The target was phosphoribosyl-ATP pyrophosphatase: MAARLTPPPFNRGAARRPPVSHHHPSIEALRAAVTSPRRVGGIMSKKTFEELFAELQQKAATGDPATSRTAELVQAGVHTIGKKIVEEAAEVWMAAEHESHDAAAEEISQLLYHLQVMMVAKGISLDDVYAHL

The starting binder was a 123-residue nanobody: EVQLVESGGGLVQPGGSLRLSCAASGFTLSLYDMSWVRQAPGKGLEWIGVITEFGKTDYNPSLKSLVTISRDNSKNTLYLQMNSLRAEDTATYYCARVRPYPYDDTLYYFNIWGQGTTVTVSS

The predicted pose of the binder on its target:
């Protein structure tokens, strides 16, 4: 048996952001992500692009940057979000060229998320984007 | 290709110090939260700490006095400084890239892991 004891590259363990004002995952959330990945026929939150956008708008409007990544990114601003978009686009490209179907889908989901965060930060609606599609 | 490679492990005496390195390639390390995790022989994974993309650190309270996480963005490298090492710190040490879940941005997972570097604390 191969002794590859490292967890898979995309560990599905759930982790929560820390409640403090700094951008830190909570110790409990990170510990849970390492030691107790959940899942199993349990509900995975599945969202359409439209449903995700509505949630991100709500988090940006009412979320605490200390506990919501979306609120934190919107507070950090366009430059920070833009760097994430470029990085995720590169990850999509490399995954499509060299990695599994599932890895490519994961990178696509991250890119779509960050694009929606940019839309929220700039006040760009889904309809604004659709007008050009 | 996205990759993390740990180095710097080895044999060290109790009370000693060691600095581990984690070289990232294929992505910009400073755009992500990065974490260290260890696994003692026959045990489960134990989270050590994180450095956020904004440079802030947070640690497992049981290890906080013994470890320091840092990075050198110009070298795309993450570091773990360990001091006052004890036999119980014998483990394989991994670096990992942290990502939020889009569907619940209060949740995180580790999507890229290194192969690990082994530290043995023994007299």
């Amino acid at each position: 048996m191969a002794a590859r004891l490292t967890p898979p590259p995309f560990n599905r363990g759930a982790a929560r952001r820390p409640p403090v004002s700094h951008h830190h995952p909570s110790i409990e959330a990170l510990r849970a992500a390492v030691t107790s990945p959940r899942r199993v026929g349990g509900i995975m939150s599945k969202k359409t692009f439209e449903e995700l956008f509505a949630e991100l708008q709500q988090k940006a409007a009412t979320g605490d940057p200390a506990t919501s990544r979306t609120a934190e990114l919107v507070q950090a601003g366009v430059h920070t979000i833009g760097k994430k978009i470029v990085e995720e686009a590169a990850e999509v490209w490399m995954a499509a060229e060299h990695e599994s179907h599932d890895a490519a889908a994961e990178e696509i989901s991250q890119l779509l998320y960050h694009l929606q965060v940019m839309m929220v930060a700039k006040g760009i609606s889904l309809d604004d984007v659709y007008a050009h599609l | 290709e996205v990759q993390l490679v740990e180095s710097g492990g080895g044999l060290v005496q109790p009370g000693g110090s060691l600095r581990l390195s984690c070289a990232a390639s294929g992505f910009t390390l400073s755009l992500y939260d990065m974490s260290w995790v260890r696994q003692a022989p026959g045990k489960g994974l134990e989270w050590i700490g994180v450095i956020t993309e904004f440079g802030k650190t947070d640690y497992n309270p049981s290890l906080k006095s013994l470890v320091t996480i840092s990075r050198d963005n110009s070298k795309n490298t993450l570091y773990l400084q360990m001091n006052s090492l004890r036999a119980e710190d014998t483990a394989t040490y991994y670096c990992a890239r942290v990502r939020p879940y889009p569907y619940d941005d209060t949740l995180y997972y580790f999507n890229i892991w290194g192969q690990g570097t082994t530290v043995t604390v023994s007299s």

The site was largely helical. It included a hydrophobic patch at target Leu30 and Val34, a mixed charged and nonpolar stretch from Arg69 to Lys84, and an acidic group comprising Glu87, Glu88, Glu91 and Glu107. Residues are numbered sequentially along each chain, without an antibody numbering scheme. All structures and binding outcomes were computed, and none was measured.

## Thr52→Ile

With Thr52→Ile in the binder's CDR2, predicted affinity held steady. The pose shifted, but both side chains rested against target His24, suggesting that this contact did not need the hydroxyl. The starting design remained the baseline, the best design so far and the parent of the next mutant.

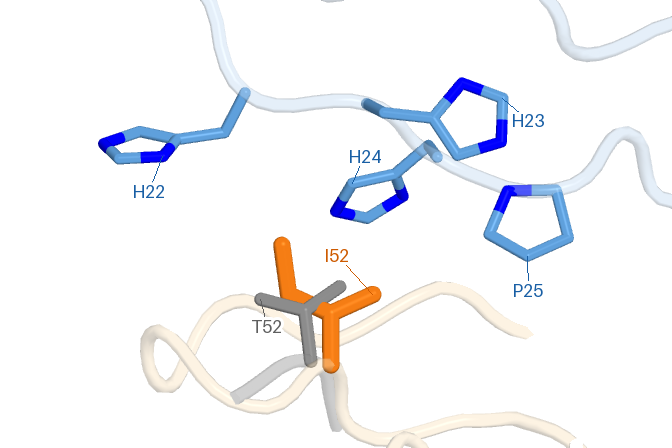
Thr52→Ile near target His23 and His24, with the old side chain gray, the new one orange and target residues blue. Dashes in these pictures mark polar contacts in a single prediction; the text goes by what most predictions agree on, which may be fewer bonds.

## Asn111→Trp

Consider Asn111→Trp in CDR3: relative to the baseline, modelled affinity was lowered. Asparagine had grazed target Glu106 and Glu107, whereas the mutant could not be placed reliably. The bulky indole may have fitted poorly there, and asparagine was retained.

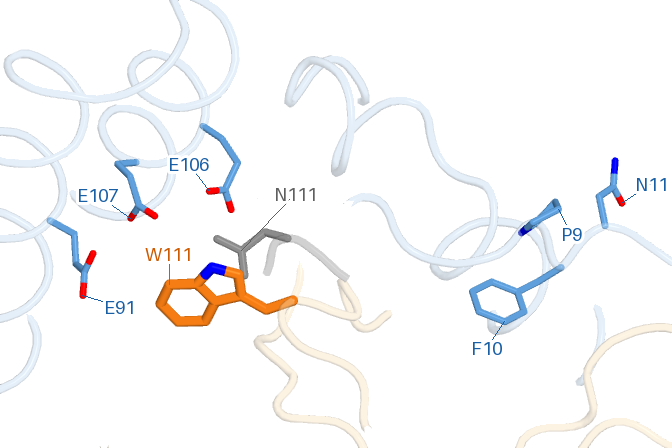
Asn111→Trp with target Glu91, Glu106 and Glu107.

## Tyr101→Asp

Tyr101→Asp in CDR3 amounted to a predicted loss for binding. Tyrosine had only brushed target Arg12, Gly13 and Ala14, and the mutant gave no dependable pose. These faint contacts did not explain the loss, and the substitution was discarded.

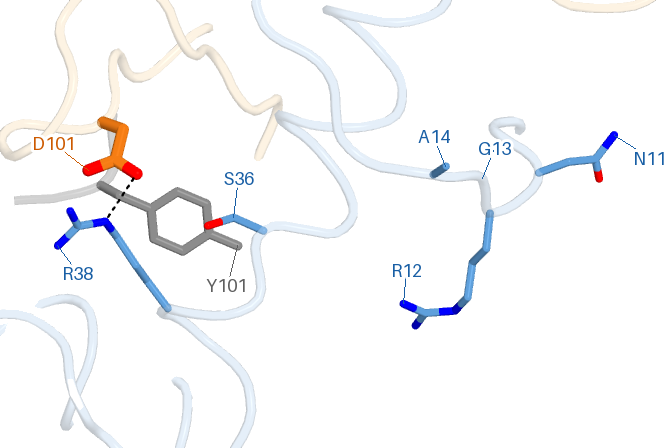
Tyr101→Asp with target Arg12, Gly13 and Ala14.

## Val50→Ile

Val50→Ile in CDR2 was evaluated, and its computed effect was neutral. Valine had lain against target Leu30; in the shifted pose, the larger isoleucine found no lasting partner. That contact appeared dispensable, and the baseline stood.

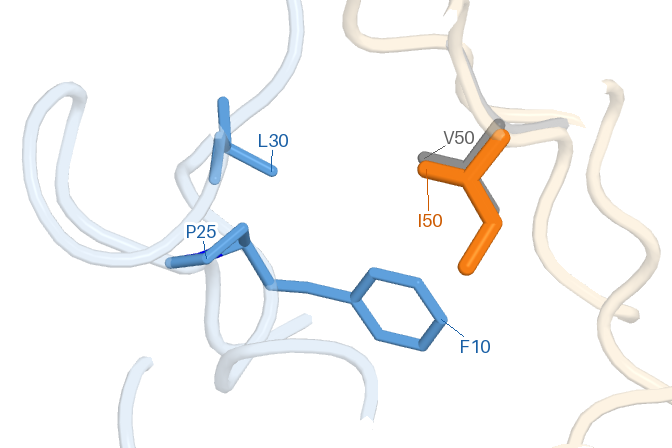
Val50→Ile with target Phe10, Pro25 and Leu30.

## Pro100→Phe

When the binder carried Pro100→Phe in CDR3, predicted affinity rose sharply. Phenylalanine kept proline's packing against target Arg69 and its backbone hydrogen bond to Gln110, and also reached His23. As the pose shifted, binder Tyr32 gained a hydrogen bond to target Glu87, binder Phe54 met target Arg69, and binder Lys56 formed a salt bridge with target Glu72. Binder Tyr109 lost its hydrogen bond to target Gln110.

An aromatic ring offers arginine a broad face, and removing proline frees the backbone, so either may have helped the loops settle. This mutant became the baseline.

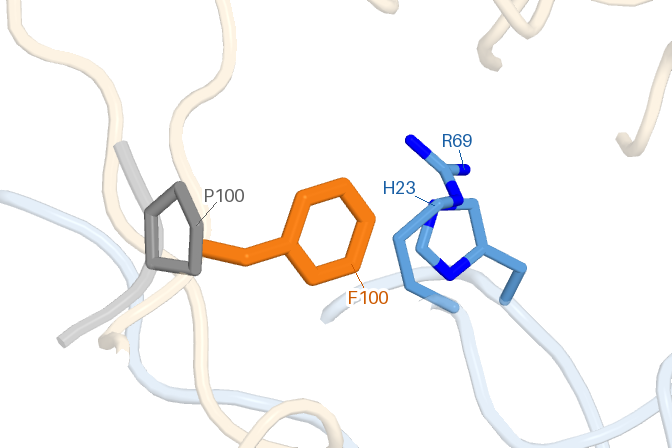
Pro100→Phe with target His23 and Arg69.

## Thr106→Tyr

Next came Thr106→Tyr in CDR3, which lowered expected affinity. A glancing contact with target Thr67 gave way to one with Ala29. In the altered pose, binder Tyr103 lost its backbone hydrogen bond to target Lys47, and binder Asp105 its packing against target Lys59. The larger ring probably disturbed its neighbors and was not kept.

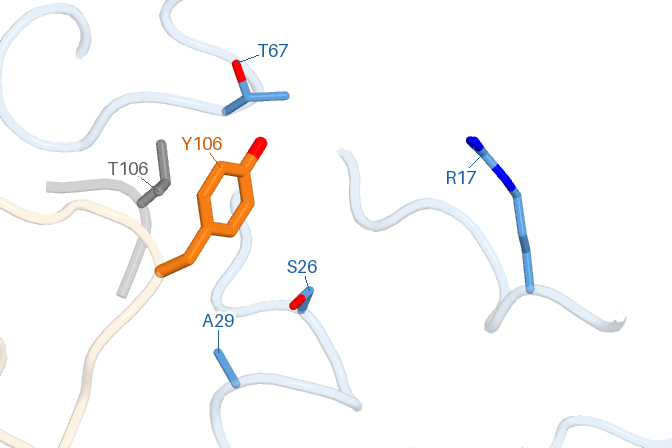
Thr106→Tyr with target Ala29 and Thr67.

## Tyr101→Phe

Tyr101→Phe made little difference to predicted binding and was set aside. Tyrosine had no persistent target contact in this baseline, and phenylalanine merely skimmed target Gln110. Together with the aspartate mutant, this suggested that the hydroxyl was expendable, while a ring or the absence of charge mattered.

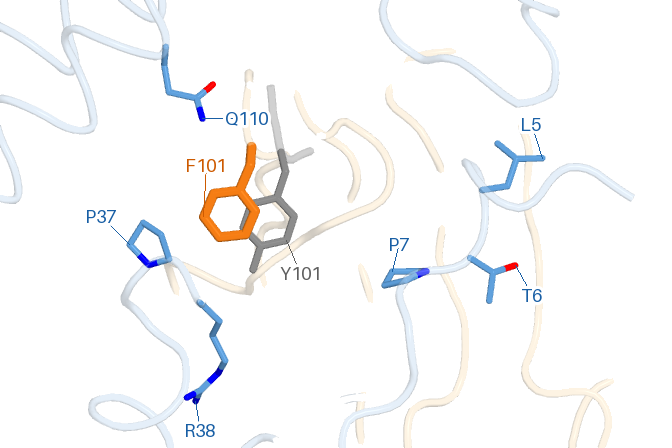
Tyr101→Phe with target Pro7, Arg38 and Gln110.

## Tyr103→Leu

The computed verdict on Tyr103→Leu in CDR3 was unfavorable. Leucine still lay against target Lys47, but the backbone hydrogen bond to that residue disappeared, and a new contact between binder Pro61 and target His24 did not compensate. Tyrosine, which was retained, may have held the backbone in position for that bond.

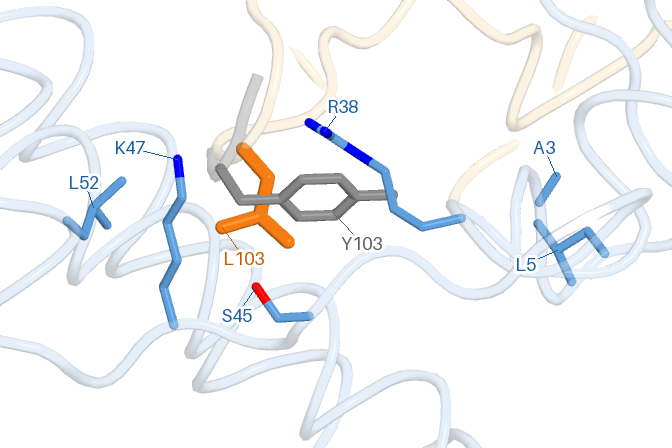
Tyr103→Leu with target Ser45, Lys47 and Leu52.

## Phe54→Lys

With Phe54→Lys in CDR2, predicted affinity fell. The ring had covered target Arg69, Glu72, Ala76 and Thr80, whereas lysine scarcely reached Glu72. The pose moved, breaking salt bridges from binder Asp33 to target Arg69 and from binder Lys56 to target Glu72. A flexible cation apparently could not replace broad nonpolar packing, even near a glutamate, so phenylalanine stayed.

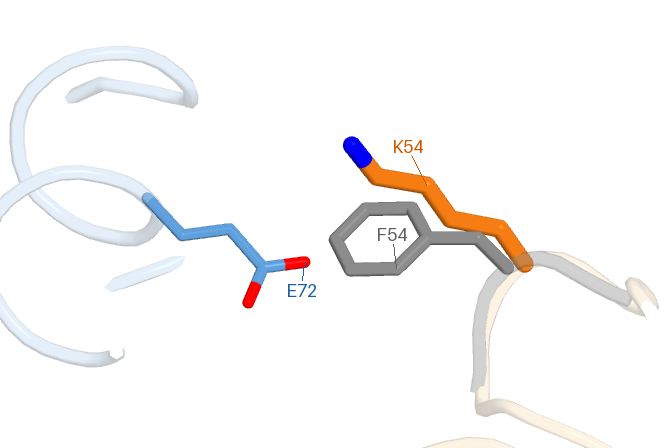
Phe54→Lys with target Glu72, the old binder superimposed on the new pose.

## Val50→Thr

In the case of Val50→Thr, modelled affinity was neither raised nor lowered. Neither the baseline's valine nor the similarly shaped, more polar threonine engaged the target consistently. As with isoleucine, the position seemed tolerant, and valine remained.

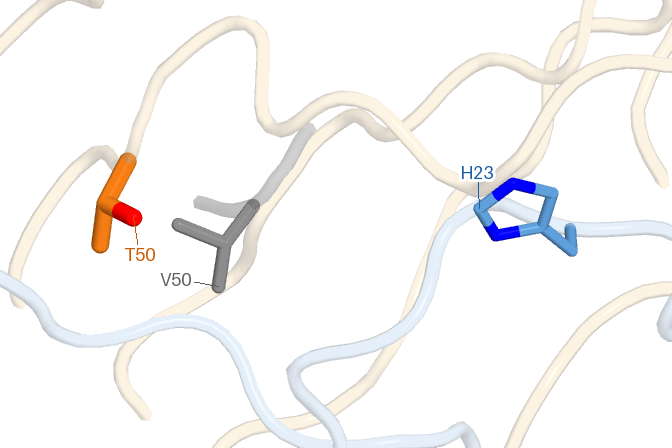
Val50→Thr with target His23.

## Glu53→Met

Glu53→Met in CDR2 was a large predicted gain for binding. Glutamate had formed a salt bridge with target Arg69; in a shifted pose, methionine nestled against Arg69, Leu73 and Lys84.

Arginine and lysine have long hydrocarbon stems, which together with leucine can present a nonpolar surface. Covering it was plausibly worth more than the salt bridge, especially as binder Asp33 still paired with target Arg69. The mutant, carrying both Met53 and Phe100, became the baseline.

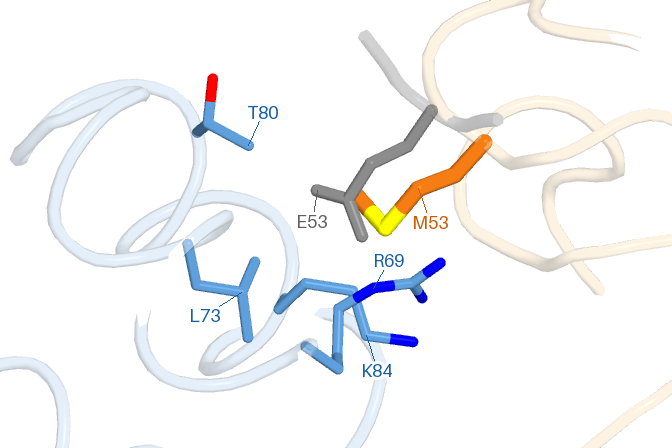
Glu53→Met with target Arg69, Leu73, Thr80 and Lys84.

## Met53→Phe

Met53→Phe was assessed, and the prediction was unfavorable. The ring kept target Leu73 and Lys84 but exchanged Arg69 for Thr80. As the pose changed, binder Thr28 lost its backbone hydrogen bond to target Glu87, and binder Leu45 left target Val34. Hydrophobicity alone seemed insufficient; methionine's flexible chain probably fitted better, and it was kept.

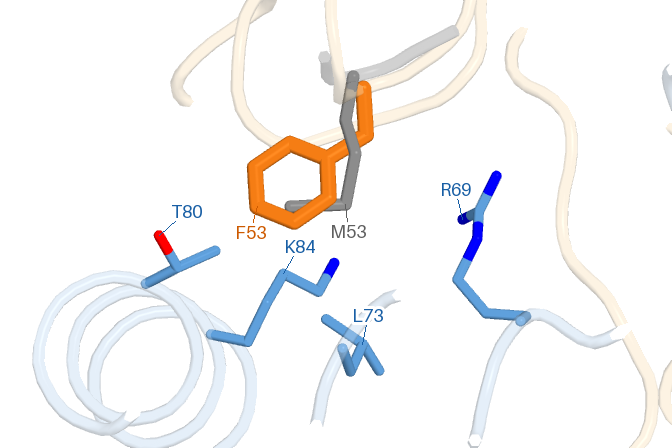
Met53→Phe with target Arg69, Leu73, Thr80 and Lys84.

## Arg97→Asn

When the binder carried Arg97→Asn in CDR3, expected affinity dropped. Arginine's salt bridge to target Glu91 vanished, and asparagine made no stable contact, presumably being too short and lacking the charge. Binder Leu31 gained packing against target Lys84, but binder Tyr94 and Phe100 parted from target Pro8 and Tyr113, respectively. Arginine was retained.

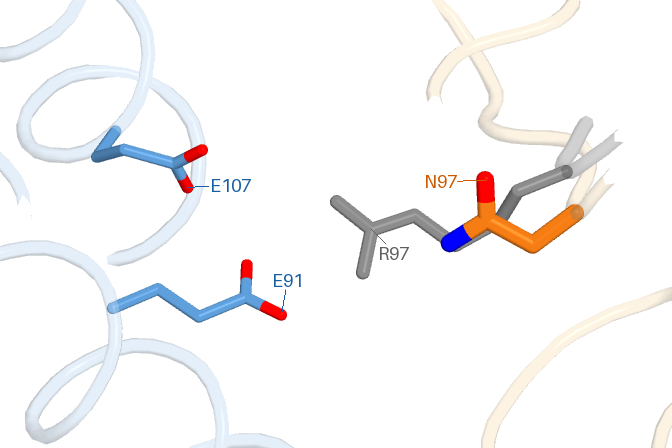
Arg97→Asn with target Glu91 and Glu107.

## Leu107→Ile

Consider Leu107→Ile in CDR3: predicted affinity stayed about level with the baseline. Leucine had lightly touched target Arg17, while isoleucine leaned on Ala14, Ala15 and Arg16. Added contact with this target loop brought no evident benefit, and the substitution was not adopted.

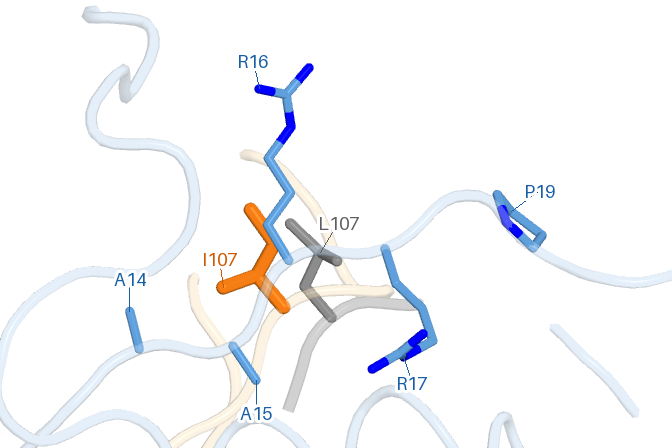
Leu107→Ile with target Ala14, Ala15, Arg16 and Arg17.

## Tyr108→Ser

Tyr108→Ser in CDR3 was of little consequence for modelled binding. Serine gave up tyrosine's contact with target Leu30, as did binder Val50 in the shifted pose. Other binder residues around Leu30, such as Trp47 and Phe110, may have sufficed. The baseline was unchanged.

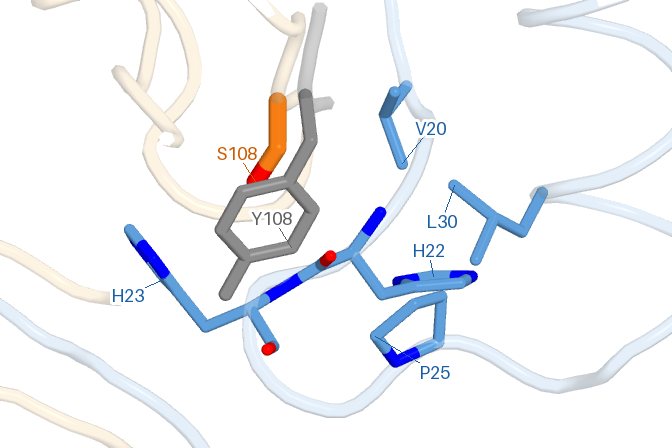
Tyr108→Ser with target His23, Pro25 and Leu30.

## Tyr59→Phe

On evaluation, Tyr59→Phe in CDR2 was predicted to be neutral. A marginal contact with target Ile27 disappeared and the pose moved. Binder Arg99 gained a salt bridge to target Glu91, while binder Trp47, Tyr94 and Phe100 lost contact with target Ile27, Pro8 and Tyr113, respectively. These changes may have offset one another, and tyrosine stayed.

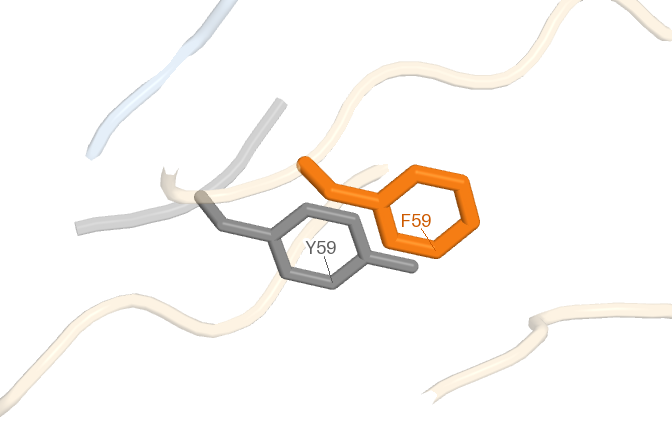
Tyr59→Phe, with no target residue close enough to be drawn.

## Arg99→Lys

With Arg99→Lys in CDR3, computed affinity held steady. Lysine preserved the salt bridges to target Glu88 and Glu107 and the packing against Gln110, and added a bridge to Glu91. Binder Val50, Tyr94 and Phe100 each lost some packing as the pose shifted. Either cation seemed to suit this acidic patch, and the baseline stood.

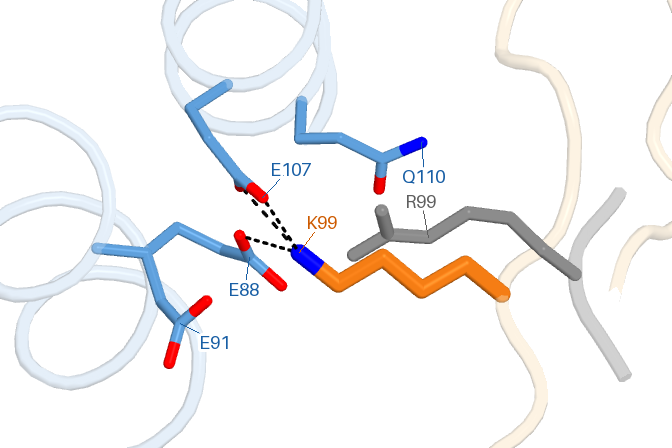
Arg99→Lys with target Glu88, Glu91, Glu107 and Gln110.

## The resulting design

The best design combined Pro100→Phe and Glu53→Met and was predicted to bind far better than the starting nanobody, with a confidently modelled interface.

Its sequence was: EVQLVESGGGLVQPGGSLRLSCAASGFTLSLYDMSWVRQAPGKGLEWIGVITMFGKTDYNPSLKSLVTISRDNSKNTLYLQMNSLRAEDTATYYCARVRFYPYDDTLYYFNIWGQGTTVTVSS

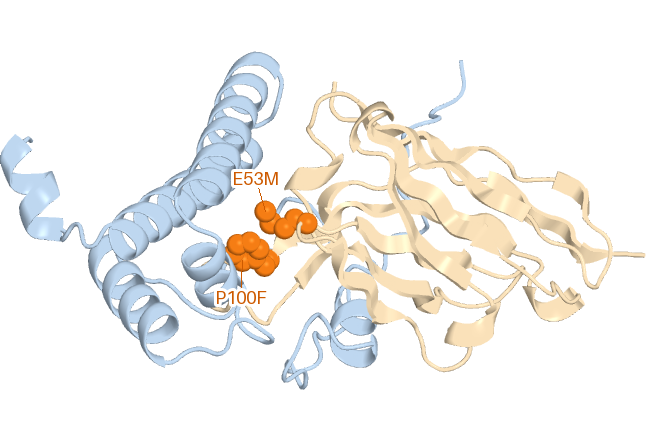
The whole final complex, with the target pale blue, the binder pale orange, and binder Met53 and Phe100 side chains as orange spheres.

## What the target favored

The predictions favored nonpolar packing around target Arg69 and Leu73, supplied by flexible methionine at binder position 53 and aromatic rings at 54 and 100. Against the target's acidic patch they favored long cations: arginine at binder position 97, and arginine or lysine at 99. Binder Tyr103 was preferred to leucine beside target Lys47.

Other modelled contacts were never tested by substitution. Binder Thr28, Leu31 and Tyr32 met target Glu87, binder Asp105 bonded with target Lys59 and Ser68 through Thr70, and binder Val37, Leu45, Trp47 and Phe110 covered the target's hydrophobic patch.

On the binder, the predictions argued against glutamate or phenylalanine at 53, lysine at 54, asparagine at 97, proline at 100, aspartate at 101, and bulky aromatics at 106 or 111. The substitutions tried at 50, 52, 59, 107 and 108 were tolerated but offered no predicted advantage.